Q: The target is the damage-inducible protein DinB from Heyndrickxia.

Target sequence: MYHNIDEFILEWKAESAATSRLLDVLTDESLQQSILPEYRTLGQIAWHLVWVIGSLSSDELQFKKPDGEERAPSSAKKIADEYKKVSQALVDAVETQWKDVDLQSSQEVNGEEWSKAKSLHLLVQHEVHHRGQLTVLMRQAGLRPPGIYGPTFDDWKDKGQTPYI

Starting minibinder: SSAAEDAKLVAEARAEIRKMTSTQIKKLADAIKASGSDSPAIKEFYRYAKLAYFWDLLSNDFMTDEQQLKAKQQ

In silico complex, binder last:
């Protein structure tokens, strides 16, 4: 878990930039993509990432929440723009309102010990988890997701090389 | 209300949060913030409710209120 604010800031800027690159590829038409008709759509999962970041806003960490409702909007541009705004608002709030010692501050919730560091760690893990779901649904929708931690299948093919598996 | 009354109400409310949906927890937290209470017990409970809401968003992903209630009754 994070021991200082700069560890979170560095990781979050890298991870949120990668997520933002994915969301910039979305189209309005792609948002309805799901594995089956009753399952979560690409748009619902993408908006969930935006909404979860905003849910950290409180009297202890004050920043502007996403504009809208918990229900996902129908605009891919809205989703991508709100992600950029709320992810930046989070990092600005943490950088200015918290100190390294605040990360150790904890509270018991449902029998579990919760620190600010734990909340930031789970935010990142949860986003990385759902981001994996986004890339699969994006390919099913006919989109080309950009690389996250390395070249994609498409990147290797464009270079005329055998894709890494 | 007195500090003792506030502490009792907070203890009862903490026990009830495990039975609430994410929507109900958010509504409760928003109402507490809007009340502007200076009670230390109520402020502490507000922070508890915000953490519980965040946790439910991570855990109860896309469940309806009805589905959440059924899952929490097991």
């Amino acid at each position: 878990m994070y021991h200082n604010i700069d560890e979170f800031i560095l990781e979050w800027k890298a991870e949120s930039a990668a997520t933002s690159r994915l969301l910039d590829v979305l189209t309005d038409e792609s948002l309805q993509q799901s594995i089956l008709p009753e399952y979560r759509t690409l748009g619902q999962i993408a908006w969930h990432l935006v909404w979860v970041i905003g849910s950290l806003s409180s009297d202890e960490l004050q920043f502007k929440k996403p504009d809208g409702e918990e229900r996902a909007p129908s605009s891919a541009k809205k989703i991508a723009d709100e992600y950029k705004k709320v992810s930046q608002a989070l990092v600005d709030a943490v950088e200015t309102q918290w100190k390294d010692v605040d990360l150790q501050s904890s509270q018991e919730v449902n029998g579990e010990e919760w620190s600010k560091a734990k909340s930031l760690h789970l935010l990142v893990q949860h986003e990385v988890h759902h981001r994996g779901q986004l890339t699969v649904l994006m390919r099913q929708a006919g989109l080309r997701p950009p690389g996250i931690y390395g070249p994609t299948f498409d990147d290797w093919k464009d270079k005329g090389q055998t894709p890494y598996i | 209300s007195s500090a003792a009354e506030d502490a009792k109400l907070v203890a009862e409310a903490r026990a009830e949060i495990r039975k609430m949906t994410s929507t109900q927890i958010k509504k409760l937290a928003d109402a507490i913030k809007a009340s502007g209470s200076d009670s230390p017990a109520i402020k502490e409970f507000y922070r508890y409710a915000k953490l519980a809401y965040f946790w439910d968003l991570l855990s109860n992903d896309f469940m309806t209120d009805e589905q959440q209630l059924k899952a929490k009754q097991q």

A: Every structure described here, and every gain, loss or lack of change, is a computational estimate rather than a measurement.

Q: What do F54V and D61T do to the starting binder?

A: Predicted binding is much weaker, so the start remains the running best. Phe54, on binder helix 3, lies among the target's Val52, Leu56, Trp114, Ser119 and Leu123. The binder's loop residue Asp61 forms a salt bridge with target Arg40 and hydrogen bonds to His48 and His130. The variant cannot be placed reliably. Valine may underfill a hydrophobic pocket and threonine lacks the charge, but their effects cannot be separated.

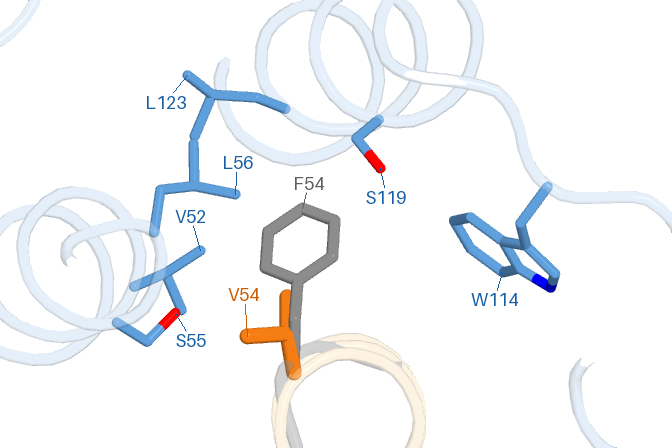
F54V overlaid on the earlier pose, with the old side chain gray, the new one orange and target residues, including Val52, Leu56 and Leu123, blue. In every panel, a dashed line is a polar contact in that particular model; the text counts only contacts that most of the models share.

Q: How about L51V with L57F?

A: The pair is predicted to be deleterious and is dropped. On helix 3, Leu51 touches the target's Gln107 and Val109, and Leu57 its Trp51 and Val52. No dependable binding pose emerges for the variant. Both positions stay hydrophobic, which suggests that shape matters at one or both.

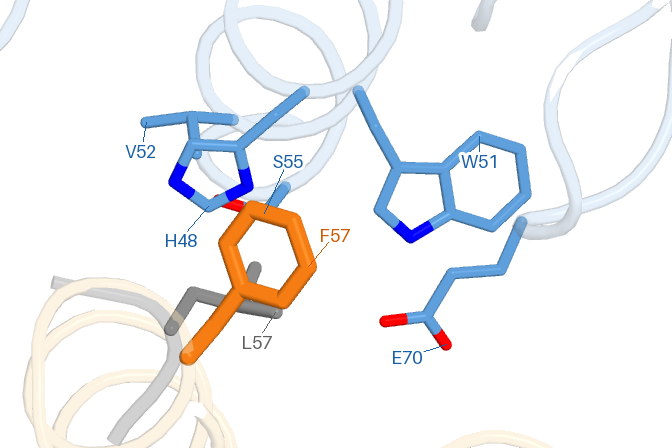
L57F overlaid on the earlier pose, near target His48, Trp51 and Val52.

Q: And W55V alone?

A: This is a large predicted gain, and it becomes the running best. The binder's Trp55, on helix 3, leans on target Trp114, whereas valine reaches both Trp114 and Val109. Binder Leu51 and Leu58 now meet Trp114 too, although Phe54 leaves it and Arg47 loses its salt bridge to target Glu60. Removing the bulky ring probably lets the helix settle better against the target's strands.

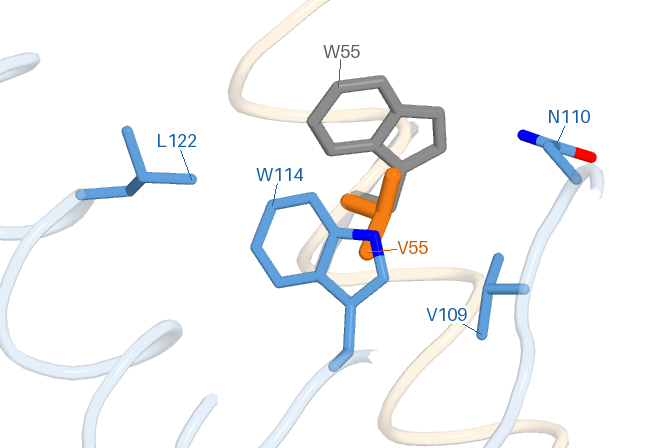
W55V beside target Val109 and Trp114.

Q: What comes of adding S59R and F62G?

A: They are predicted to strengthen binding, and both carry forward. Ser59 on helix 3 has no lasting target contact, while arginine forms a salt bridge with target Glu112. In the binder's loop, Phe62 rests against target Arg40, which glycine only grazes. The new charge pair or a more flexible loop could be responsible, and this step isolates neither.

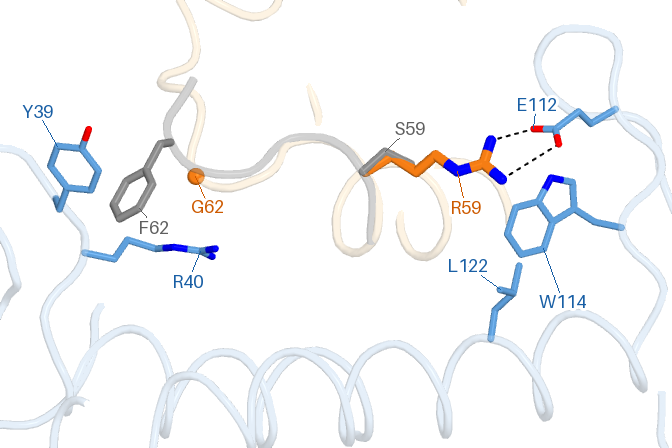
F62G and S59R, with target Tyr39, Arg40, Glu112 and Trp114.

Q: What about Y48A with D56Y?

A: The step is predicted to be neutral, so the running best stands. On helix 3, Tyr48 contacts target Val109, while Ala48 makes a backbone hydrogen bond to target Gln107. Binder position 56 has no steady partner either way. Binder Arg47 gains bonds to target Glu60 and Gln107, which may offset the missing ring.

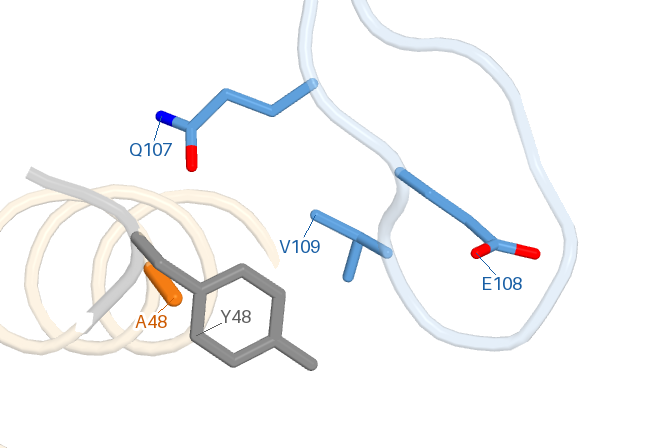
Y48A near target Gln107, Glu108 and Val109.

Q: And Y48F by itself?

A: Predicted binding is about the same, and Tyr48 stays. Either ring lies against target Val109, so the tyrosine hydroxyl appears to add little.

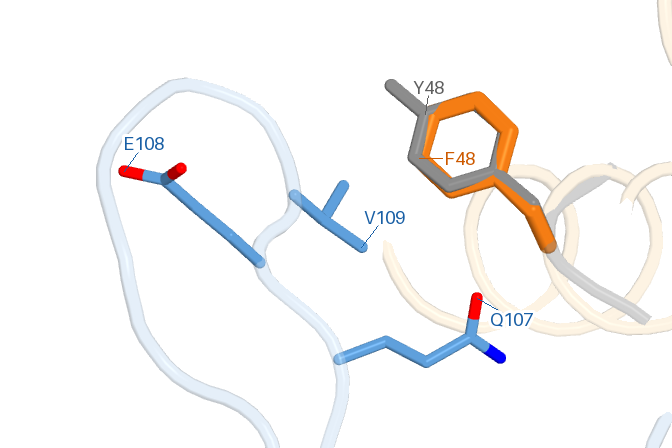
Y48F near target Gln107, Glu108 and Val109.

Q: How do R18K and R59M fare?

A: They are predicted to be neutral and are not kept. Arg18 on binder helix 1 only brushes target Asn110, and lysine finds no stable contact. Met59 trades the salt bridge with target Glu112 for packing against Trp114. That bridge therefore seems replaceable, perhaps because a nonpolar contact compensates.

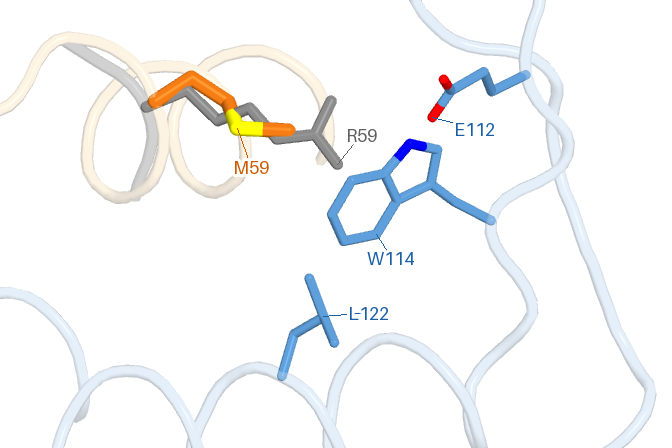
R59M with target Glu112, Trp114 and Leu122.

Q: What happens with A52M and L58R?

A: There is a large predicted loss, and the running best holds. On helix 3, Ala52 just reaches target Val109, and Leu58 sits against target Trp114 and His126. The variant's placement is uncertain. Arginine may put a charge into a largely nonpolar patch, or methionine may crowd the target's strand.

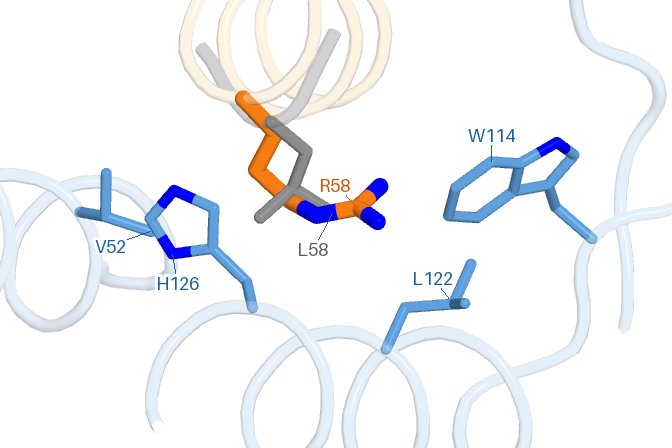
L58R with target Val52, Trp114, Leu122 and His126.

Q: And L51I together with L57Y?

A: These are predicted to weaken binding greatly, so both are dropped. Ile51 keeps leucine's target partners, Gln107, Val109 and Trp114. Tyr57 retains target Trp51 and Val52 and adds hydrogen bonds to His48 and Glu70. However, binder Tyr53 loses its hydrogen bond to Glu70, and binder Phe54 and Val55 part from target Val52 and Val109, respectively. The larger ring or the branched isoleucine may shift the helix, at a cost the new bonds do not repay.

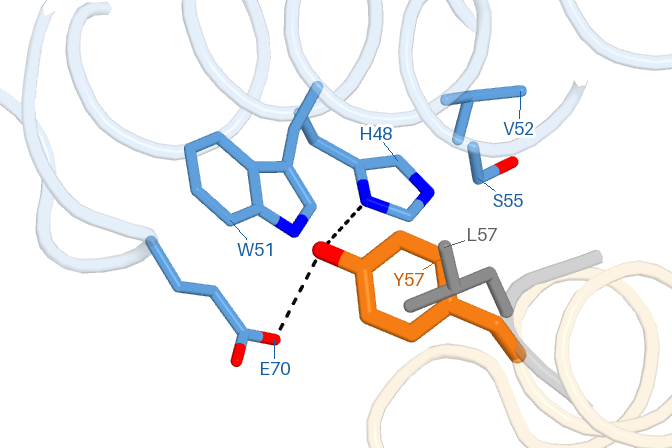
L57Y among target His48, Trp51, Val52 and Glu70.

Q: What does Y48F do when paired with T64S?

A: Predicted binding is essentially unchanged, and neither substitution is adopted. Phe48 again preserves the contact with target Val109. Position 64, in a binder loop, has no steady hold on the target as threonine or serine.

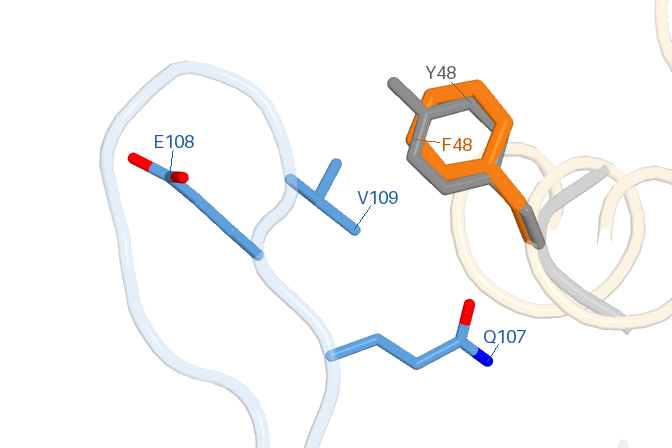
Y48F beside target Gln107, Glu108 and Val109.

Q: How about L51F and G62W?

A: The combination is predicted to be strongly deleterious and is set aside. Phe51 keeps leucine's contacts and also reaches target Ser119, while Trp62 lacks even glycine's faint contact with target Arg40. Binder Arg47 loses its salt bridge to target Asp59, and binder Lys50 lets go of target Ser58 and the Ser55 backbone. Extra bulk may be displacing that stretch of helix 3, though either substitution could contribute.

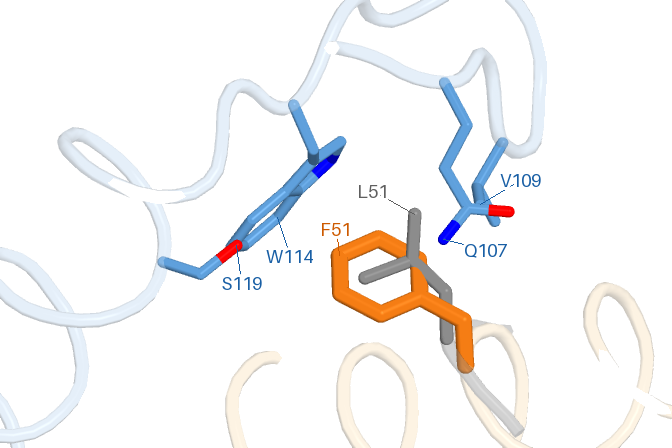
L51F among target Gln107, Val109, Trp114 and Ser119.

Q: What is the result of F54Y with G62L?

A: Predicted binding is weaker, so the running best stays. Tyr54 keeps the packing with target Val52, Leu56, Ser119 and Leu123 and adds hydrogen bonds to the Ser119 and Leu123 backbone. Leu62 settles against target Arg40 and His48, but binder Leu57 loses target Trp51. The mostly added contacts do not explain the loss well. One possibility is that burying a hydroxyl in this greasy pocket costs more than its bonds return.

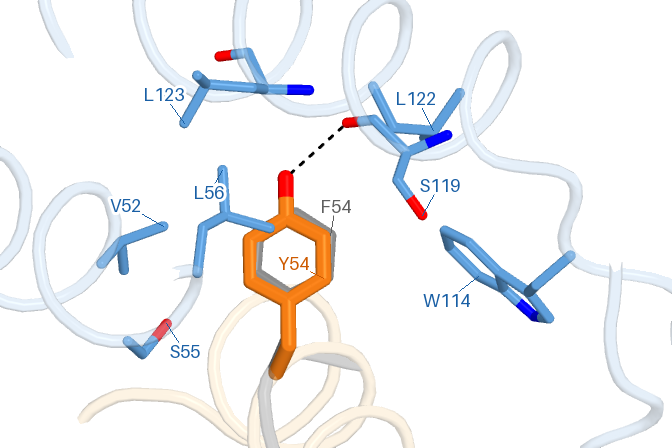
F54Y with target Val52, Leu56, Ser119 and Leu123.

Q: And Y48N with L57W?

A: That step brings a large predicted loss and is not carried forward. Beforehand, binder Tyr48 touches target Val109, and binder Leu57 touches target Trp51 and Val52. Afterwards, no pose is trustworthy. Position 48 accepts alanine and phenylalanine, whereas each variant with an aromatic residue at 57 fares worse. That makes tryptophan the likelier cause, although none of those variants changes 57 alone.

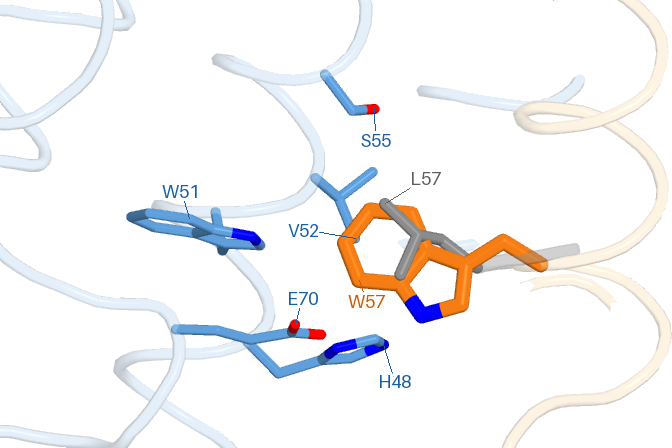
L57W near target His48, Trp51 and Val52.

Q: What do A3E and N60S do?

A: They are predicted to be neutral and are left out. Neither position 3 on binder helix 1 nor position 60 in the loop engages the target steadily, before or after. Binder Val55 slips off target Val109 at no evident cost.

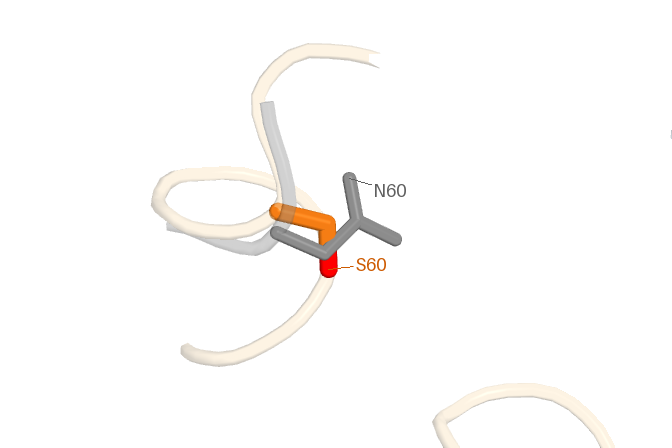
N60S, with no target residue near enough to be drawn.

Q: How do K26R and F45I compare with the running best?

A: They are predicted to be beneficial, giving a new running best. Lys26 on binder helix 2 lies against target Trp51, whereas arginine forms a salt bridge with target Glu70. Position 45 on helix 3 has no persistent target contact in either form, but nearby Arg47 gains a backbone hydrogen bond to target Gln107. The charge pair is a plausible cause, though Ile45 might help by adjusting how the helix sits.

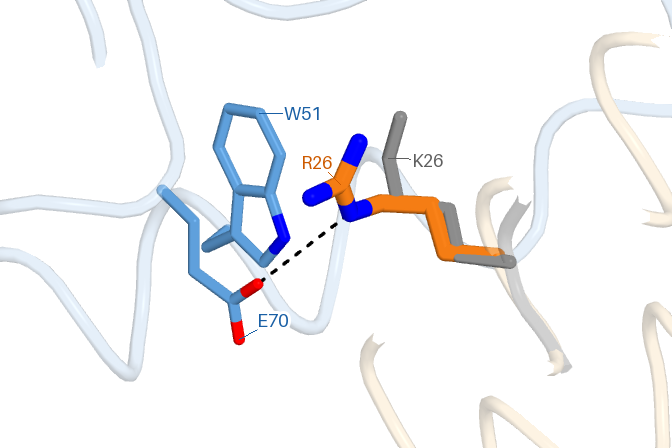
K26R with target Trp51 and Glu70.

Q: What about L51F alone on this design?

A: Predicted binding is far weaker, and leucine stays. Phenylalanine keeps target Gln107 and reaches Ser119, but gives up Val109 and Trp114. Binder Arg47 loses its packing and salt bridge with target Asp59, which pairs with binder Lys33 instead. Here the substitution is isolated, and both Phe51 variants disturb Arg47, suggesting that the ring is too large for this site.

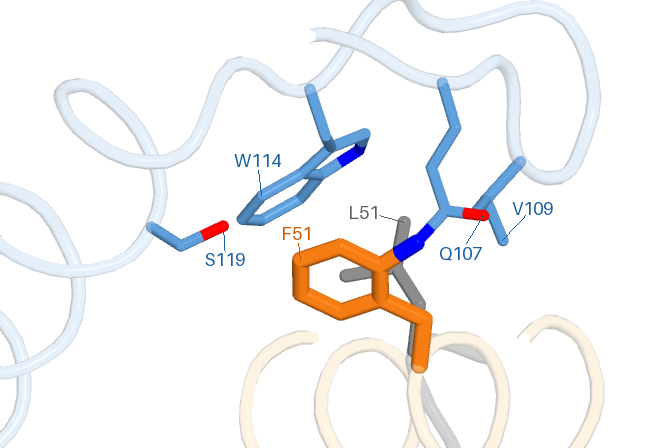
L51F beside target Gln107, Val109, Trp114 and Ser119.

Q: And R14K with Y53E?

A: There is no clear predicted gain or loss, so neither is kept. Arg14 on binder helix 1 skims target Gln107 and Glu108, and lysine loses that slight contact. On helix 3, Glu53 still touches target Ser55 but lacks tyrosine's hydrogen bonds to Trp51 and Glu70. The binder's Thr23 now bonds to Glu70 and its Arg26 rests on Trp51, so these residues may be covering for the tyrosine.

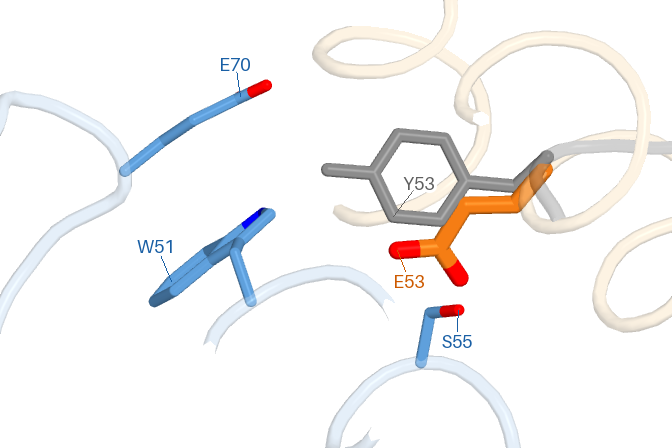
Y53E with target Trp51, Ser55 and Glu70.

Q: What does V55A do?

A: It is predicted to be neutral, and valine remains. Alanine keeps target Trp114 but not Val109, while binder Phe54 takes over from Leu58 in touching Trp114. Since alanine serves about as well, the predicted gain from W55V probably owes more to removing tryptophan than to any contact valine adds.

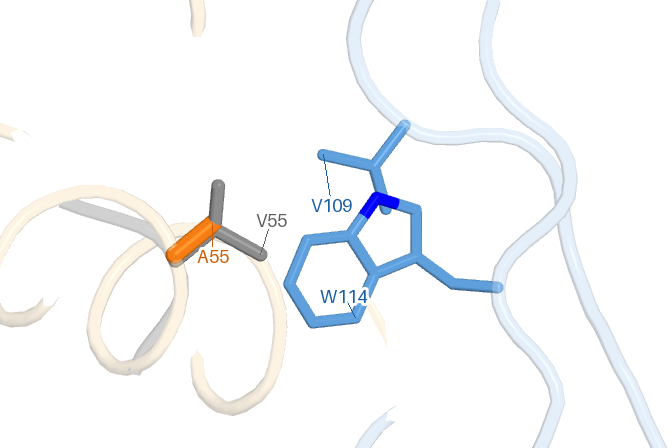
V55A beside target Val109 and Trp114.

Q: Which design ranks best overall?

A: It is the one carrying K26R, F45I, W55V, S59R and F62G. Its predicted binding is much stronger than the start's, and its interface is modelled with confidence.

Final sequence: SSAAEDAKLVAEARAEIRKMTSTQIRKLADAIKASGSDSPAIKEIYRYAKLAYFVDLLRNDGMTDEQQLKAKQQ

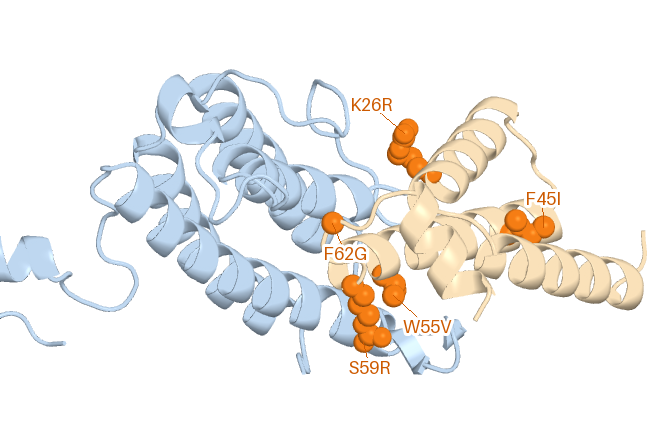
The whole final complex, with the target pale blue, the binder pale orange and side chains that differ from the start as orange spheres.

Q: So what does this target want from a binder?

A: The predictions favor a closely fitted hydrophobic face on binder helix 3. Leu51 meets target Gln107, Val109 and Trp114, and Phe54 fills the pocket formed by target Val52, Leu56, Ser119 and Leu123. Leu57 covers target Trp51 and Val52, and Leu58 covers target Trp114, Leu122 and His126. Binder position 55 does best with something small, valine or alanine.

Around that face, the favored design pairs opposite charges: binder Arg26, Arg47 and Arg59 with target Glu70, Asp59 and Glu112, and binder Asp30 and Asp61 with target Lys65 and Arg40. None of these pairs is tested alone, and binder positions 48, 53 and 59 tolerate some change.

The predictions argue most directly against tryptophan at 55 and phenylalanine at 51. From paired substitutions only, they also disfavor aromatic residues at 57, valine or tyrosine at 54, and arginine at 58. They favor side chains that fit without displacing their neighbours over larger ones that merely add contacts.